# Fitting a nanobody to a DUF6980 protein, swap by swap

A phenylalanine on a loop of the target, a DUF6980 domain-containing protein, sits among hydrophobic side chains of the starting nanobody. Every structure here is computed, and every verdict on binding comes from a prediction rather than a measurement.

Target sequence: MKEHNCKEMRLFLLNPERPIKYEPVFREYYIEIKGSFNVITMAYCPWCGTKLPKELRGEFFDILDEQGIETDIGEYTKDERIPAEFRTDEWWKKRGL

Starting nanobody: ELQLVESGGGLVQAGGSLTVSCAASGRTKGIYIRGWSRQAPGKERELVAGIYDFGGKRYADSVKGRFTISRDNAKNTLYLQMNSLKPEDTAMYYCAAVVYREGGSPSDDGEIYWGQGTQVTVSG

Modelled complex:
């Protein structure tokens, strides 16, 4: 299990007005681009230089596909078609990813 | 191929409300974010609201508190509820979806699919 949580990253992520975000479901560290739907996925922590853990979007959808669960559109944290573990970081933590 | 069709635009008085809708059909796997942009005459297209596949929402400052994005998964339909409308909200409203590239990272510009747009005009 890997999640980057250095002091500076933690403090920066606490401010929702900042463009640096973390999504635990996919373990994704990303930067919102002003005026764009696209984001920039971060590879390294800008404060301590540590390489950030790999995002897990592909694995998420692959596992759900293997279980026959449709994921075609959704607010995954509130989609009742998806087992509860996939609405949080539990699905990848329990699998040791 | 993913197709997006907007509806629900129209003429409304200042202070009024309107809901625009975006029905999605075709390929829907890999959608990272769905949302609304708008373009007024002589201005650049601007992001209005978005909803991430994980459920997070983002709004332009100019609409925060007045507009609400939502979706109905059963109908594959995205909604934008617009309240307290102002003349400066007058624009063509475009539905968009960003599709996560197979084998790639969302850090690149994703493949963006656009609808045809629906006109919202706020008078008074």
């Amino acid at each position: 299990m890997k999640e980057h949580n250095c002091k500076e990253m933690r403090l920066f992520l606490l401010n929702p007005e900042r463009p640096i975000k973390y999504e635990p479901v996919f373990r994704e560290y990303y930067i919102e681009i002003k005026g764009s739907f696209n984001v920039i996925t971060m590879a390294y922590c800008p404060w301590c230089g540590t390489k950030l853990p790999k995002e897990l979007r592909g694995e998420f959808f692959d596992i759900l596909d293997e279980q026959g669960i449709e994921t075609d559109i959704g607010e995954y944290t509130k989609d009742e078609r998806i087992p509860a573990e996939f609405r949080t970081d539990e699905w990848w933590k329990k699998r040791g990813l | 191929e993913l197709q997006l069709v907007e509806s629900g635009g129209g003429l409304v008085q200042a202070g009024g409300s309107l809901t625009v809708s975006c029905a999605a059909s075709g390929r829907t796997k890999g959608i990272y974010i769905r949302g609304w942009s708008r373009q007024a005459p002589g201005k650049e297209r601007e992001l209005v609201a978005g909803i991430y596949d994980f459920g997070g929402k983002r709004y332009a400052d100019s609409v925060k508190g007045r507009f609400t994005i939502s979706r109905d998964n059963a109908k594959n339909t995205l909604y934008l509820q617009m309240n307290s409308l102002k003349p400066e909200d007058t624009a063509m409203y475009y539905c968009a979806a960003v599709v996560y590239r197979e084998g790639g990272s969302p850090s690149d510009d994703g493949e963006i699919y656009w609808g045809q747009g629906t006109q919202v005009t706020v008078s008074g």

Numbering is sequential along each chain, not by antibody convention. The phenylalanine is target F37, and the binder's variable loops are CDR1, CDR2 and CDR3. Each mutant is made from and compared with the reference, the best design so far.

## 1. G110N

What does G110N do to predicted affinity? It leaves it about unchanged. In CDR3, glycine hydrogen-bonds to target N38 through its backbone, and asparagine bonds to the same partner, apparently an even trade. The starting design remains the reference.

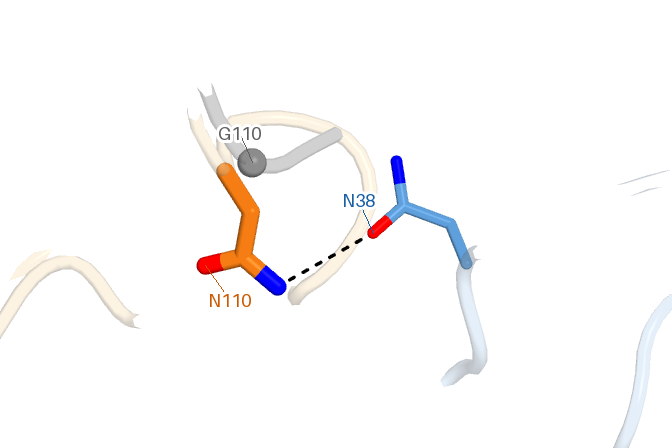
G110N beside target N38, with the old residue gray, the new one orange and the target blue. Only one of the repeated predictions is pictured each time, with dashes for its possible hydrogen bonds; some don't hold up in repeat predictions, and the text doesn't count them.

## 2. I51N, D53N and S107G

Are I51N, D53N and S107G together harmful or helpful? Harmful, the prediction says, so they are dropped. In CDR2, D53 forms a salt bridge with target R57, lies against F26 and Y76, and pairs backbones with Y76. Binder I51 and S107 only graze the target. The mutant cannot be placed reliably, so its contacts are unknown, though the lost charge is a plausible cause.

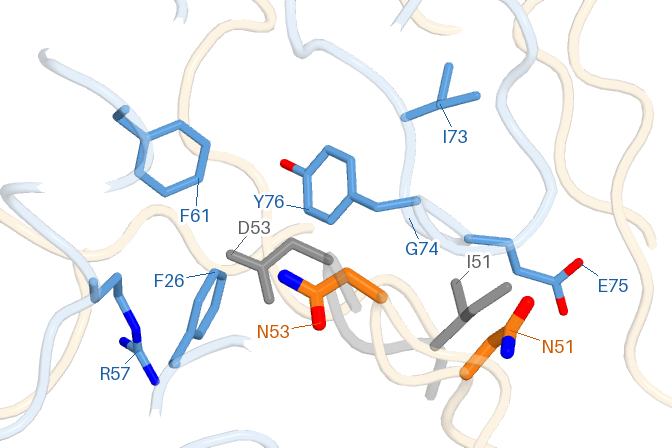
D53N and I51N with target residues including F26, R57, E75 and Y76.

## 3. I51L

Would I51L be preferred for engaging the target? No, the reference is predicted to bind better and stays. Isoleucine brushes target E75, leucine makes no lasting contact, and binder N73 newly meets target K78. These small changes do not explain the loss.

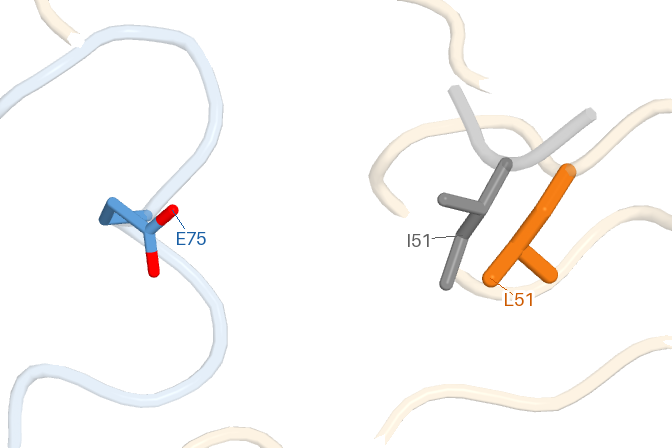
I51L with target E75.

## 4. I33L and R34M

Does the mutant with I33L and R34M show enhanced affinity? Yes, as modelled, and it becomes the reference. In CDR1, leucine rests on target F37 as isoleucine did, while methionine gives up arginine's contact with target I73. Binder K29 also loses its salt bridge to target D65. The contacts leave the gain unexplained, and neither swap can be credited alone.

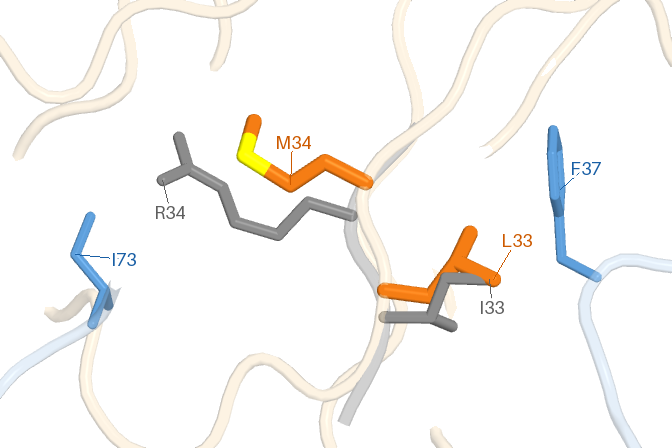
R34M and I33L with target F37 and I73.

## 5. G110D

Gain, loss or no change from G110D? A predicted gain, and the swap is kept. Glycine only skims target N38 in this reference, whereas aspartate makes a backbone hydrogen bond to it. Nearby, binder S105 and P106 engage target T41, and binder D108 meets target I40. Aspartate may help settle CDR3 along this strand. Asparagine gave no gain, hinting that charge matters, though it was tried in an earlier reference.

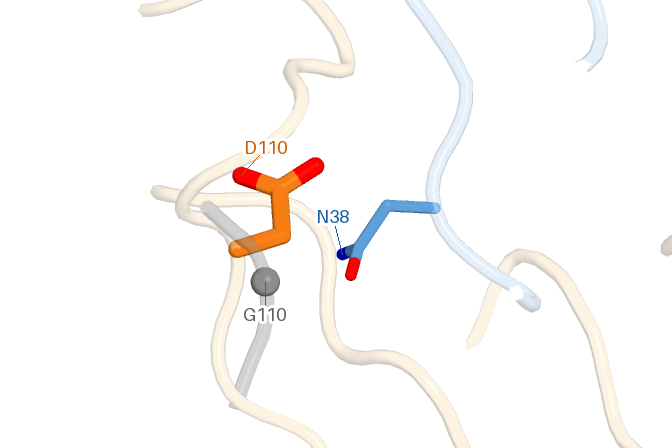
G110D with target N38.

## 6. D53G and D108S

What do D53G and D108S do to predicted affinity? They lower it sharply and are discarded. Glycine pairs with the target backbone at G74, E75 and Y76, but has no side chain to bridge to R57. Serine loses binder D108's hold on target V39 and I40. The new backbone bonds apparently cannot cover these losses.

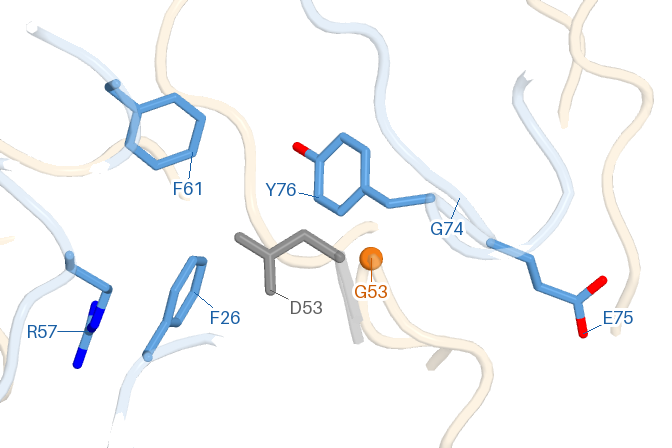
D53G with target residues including R57, G74, E75 and Y76.

## 7. D53R, S107Y and D108G

Is combining D53R, S107Y and D108G harmful or helpful? Very harmful, by prediction, so the reference stands. Reversing the charge trades the salt bridge with target R57 for one with D79. In CDR3, both swapped residues lose their backbone pairing with target V39, although glycine bonds to N38. The damage could come from either loop.

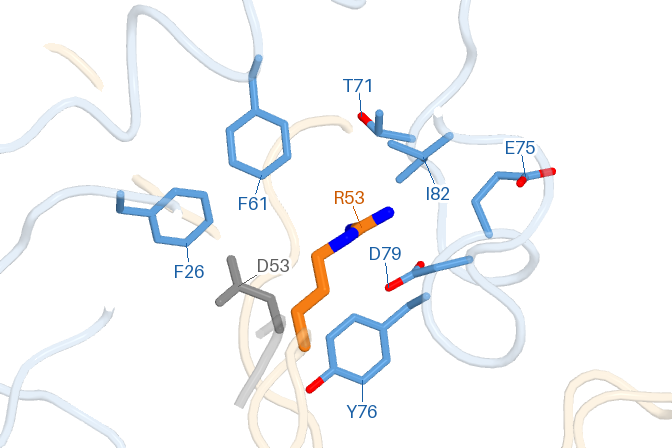
D53R with target residues including F26, Y76 and D79.

## 8. F54N

Would F54N be preferred over the reference? No, the reference is expected to bind better and is retained. This CDR2 phenylalanine lies against target E23, F26 and Y30. Asparagine hydrogen-bonds to E23, touches Y76 and keeps the backbone bond to T77, but leaves F26 and Y30. A small polar group seems a poor substitute for a ring on this aromatic patch.

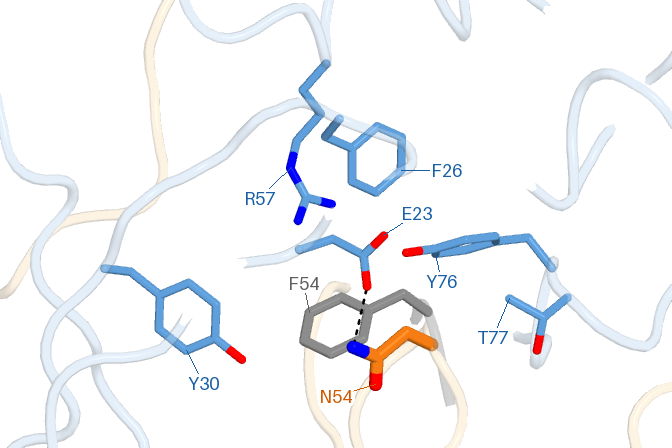
F54N with target residues including E23, F26, Y30 and Y76.

## 9. Y32D, D53T and D108Y

Do Y32D, D53T and D108Y enhance affinity? No, predicted affinity is greatly diminished, and none is kept. In CDR1, residue 32 leaves target V39 and forms a salt bridge with R57, while binder T53 retains only contact with target Y76. Residue 108 lets go of target V39 and I40. Pairing R57 from another position apparently does not rescue this combination.

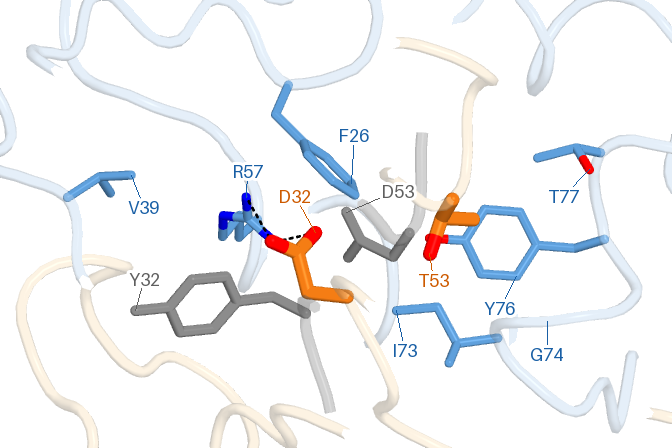
D53T and Y32D with target residues including V39, R57 and Y76.

## 10. D53M and R58Y

Gain, loss or no change from D53M with R58Y? A large predicted loss, so both are dropped. Binder R58, in CDR2, leans on target E32 and hydrogen-bonds to the target backbone at I33 and S36. Tyrosine is unlikely to reproduce that, and methionine cannot form aspartate's salt bridge. The mutant's placement is too uncertain to confirm either explanation.

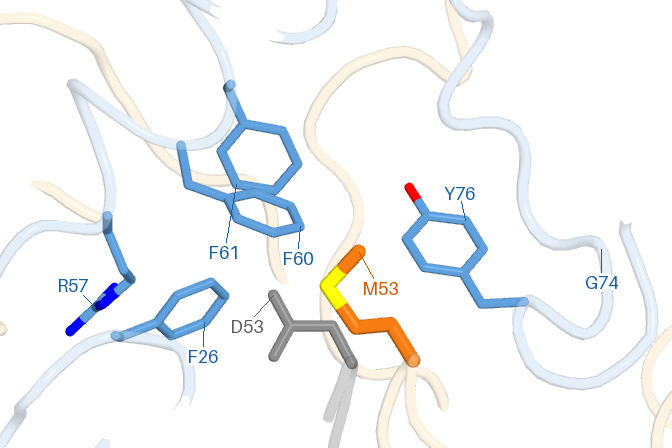
D53M with target residues including F26, R57 and Y76.

## 11. G30N, I31V and D108P

What do G30N, I31V and D108P do to predicted affinity? They raise it, giving a new reference. In CDR1, residue 30 has no stable contact either way, while valine settles on target I73, which isoleucine only grazed. Proline stays against target I40 but, lacking a backbone NH, loses the bond to V39. Closer packing or a stiffer CDR3 might help, but the swaps' effects cannot be separated.

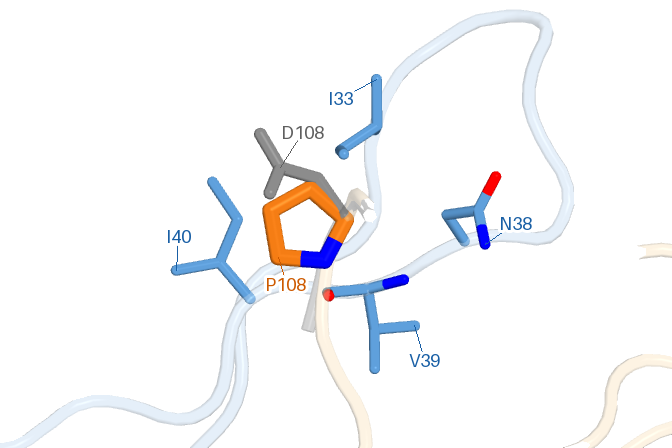
D108P with target I33, N38, V39 and I40.

## 12. A96F

Is A96F harmful or helpful? Very harmful in the model, so alanine stays. At the base of CDR3, alanine sits against target F37, yet the larger phenylalanine hardly reaches it. Binder L47 also loses target G35, and binder Y52 and R58 lose hydrogen bonds to target E32 and I33, respectively. The added ring probably crowds the space for F37 and shifts its loop.

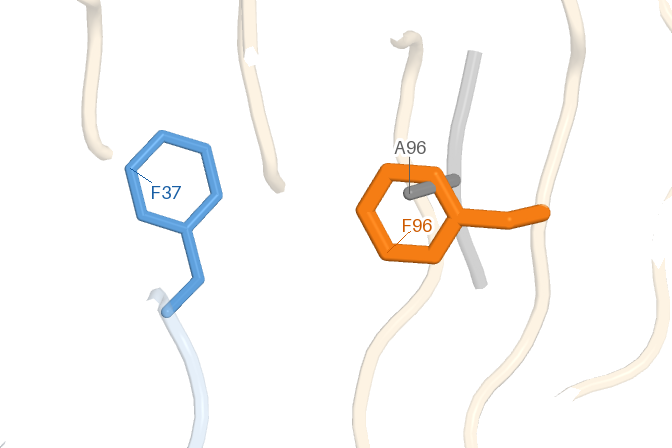
A96F with target F37.

## 13. G50D, Y52R and P106L

Would the mutant with G50D, Y52R and P106L be preferred? No, the reference is predicted to bind far better and holds. In CDR2, aspartate presses on target F37, which glycine merely brushed. Arginine replaces tyrosine's hydrogen bond to target E32 with a salt bridge and moves from V39 to Y30. Leucine keeps proline's bond to target T41 but trades R57 for E28 and V39. Burying a charge beside F37 may be one of several costs.

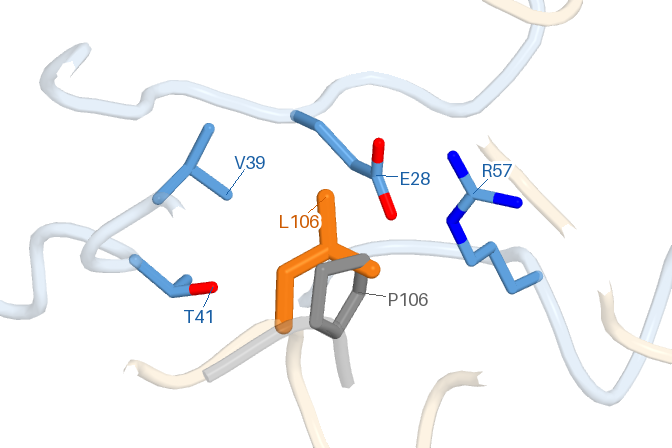
P106L with target E28, V39, T41 and R57.

## 14. L33F and Y52R

Does L33F with Y52R enhance affinity? No, computed affinity falls steeply, and both are set aside. Binder residue 33 still contacts target F37. Arginine abandons target E32 and V39, bridging to E28 but approaching the positive R57, while binder F54 loses target Y30 and T77. Repulsion and a displaced CDR2 may contribute, as may the extra bulk at 33.

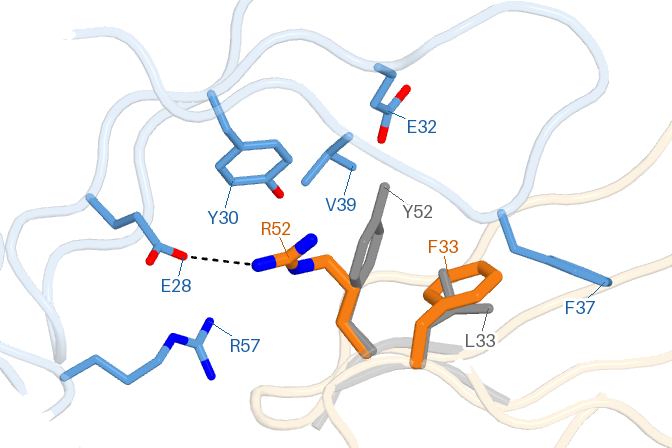
Y52R and L33F with target residues including E28, E32, F37 and R57.

## 15. D53V, P106K and I112H

Gain, loss or no change from D53V, P106K and I112H? A heavy predicted loss, leaving the reference in place. Valine holds target Y76 but loses F26 and R57. In CDR3, lysine exchanges target T41 and R57 for a salt bridge with E55, and histidine meets F37 where isoleucine skimmed N38. The new contacts seem worth less than the old.

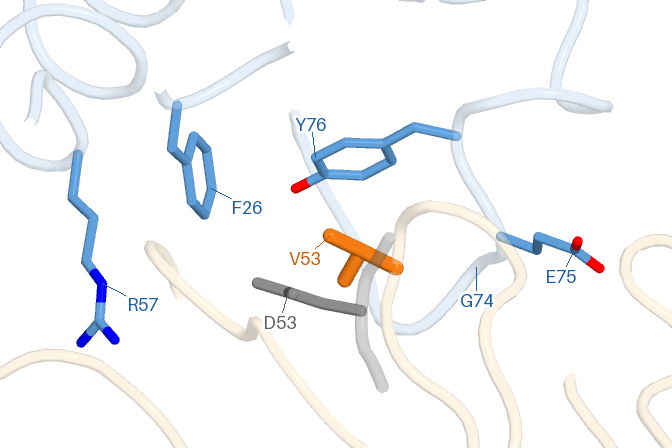
D53V with target residues including F26, R57 and Y76.

## 16. Y52L and F54I

What do Y52L and F54I do to predicted affinity? They lower it greatly, and neither is kept. Leucine loses the hydrogen bond to target E32 and the contact with V39. Isoleucine retains target E23 and F26 and adds V25, but loses Y30 and T77. Hydrophobicity alone seems unable to replace this pair of rings.

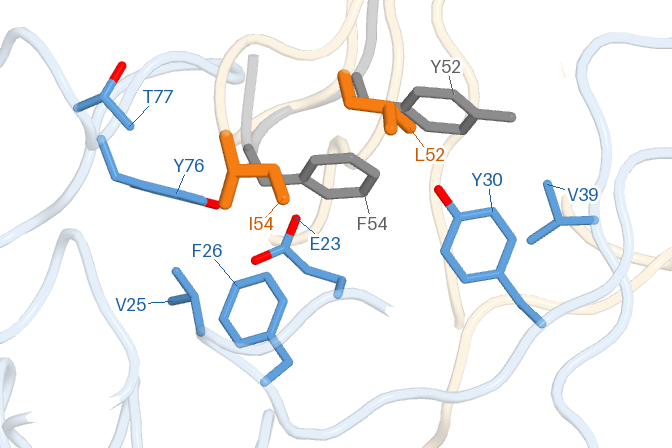
F54I and Y52L with target residues including E23, F26, Y30 and V39.

## 17. Y32R and P106Q

Are Y32R and P106Q harmful or helpful? Harmful, as predicted here, so the reference stays. Arginine bridges to target E28 but loses tyrosine's hydrogen bond to the V39 backbone and lies near the like-charged R57. Glutamine loses proline's hold on target T41 and R57, and neighboring binder S105 releases target T41 and E55. Repulsion and a loosened CDR3 are both plausible causes.

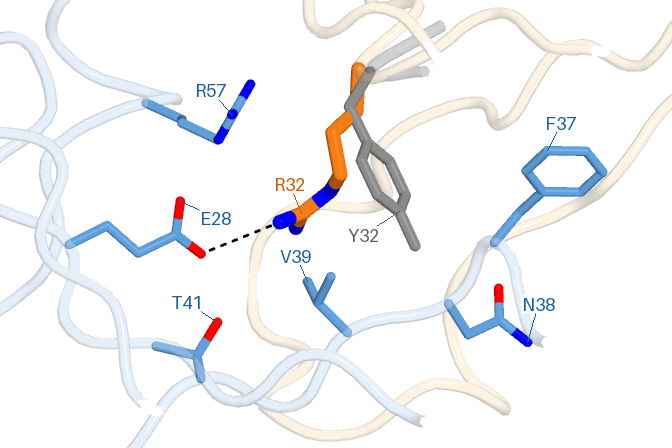
Y32R with target residues including E28, V39 and R57.

## What the predictions favor

The best design is mutant 11, carrying G30N, I31V, I33L, R34M, D108P and G110D. It is predicted to bind far better than the start, with moderate confidence in its modelled interface.

Final sequence: ELQLVESGGGLVQAGGSLTVSCAASGRTKNVYLMGWSRQAPGKERELVAGIYDFGGKRYADSVKGRFTISRDNAKNTLYLQMNSLKPEDTAMYYCAAVVYREGGSPSPDDEIYWGQGTQVTVSG

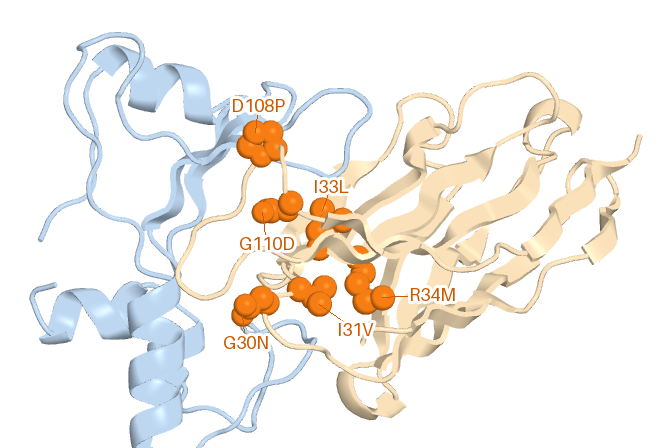
The final complex, with the target pale blue, the binder pale orange and side chains that differ from the start as orange spheres.

The predictions favor a hydrophobic cradle for target F37, built from binder L33, L47, A96, V98 and W114. Position 96 appears to need a small side chain, since phenylalanine there is enough to cause a large predicted loss.

In CDR2, they favor aspartate at 53 facing target R57, tyrosine at 52 reaching E32 and V39, and an aromatic ring at 54 against F26 and Y30. Binder R58 adds bonds to the target backbone. Every mutant replacing binder D53 or Y52 fares worse, though always alongside other swaps. Single swaps support keeping binder F54 and I51.

Around this core, the favored binder rests V31 on target I73 and Y32 on target V39, and lays CDR3 along target N38 to T41 through S105, P106, P108 and D110. Among the retained swaps, only G110D shows its benefit in isolation. The predictions argue against crowding F37, bringing positive charge near R57, and trading established packing and hydrogen bonds for a new salt bridge.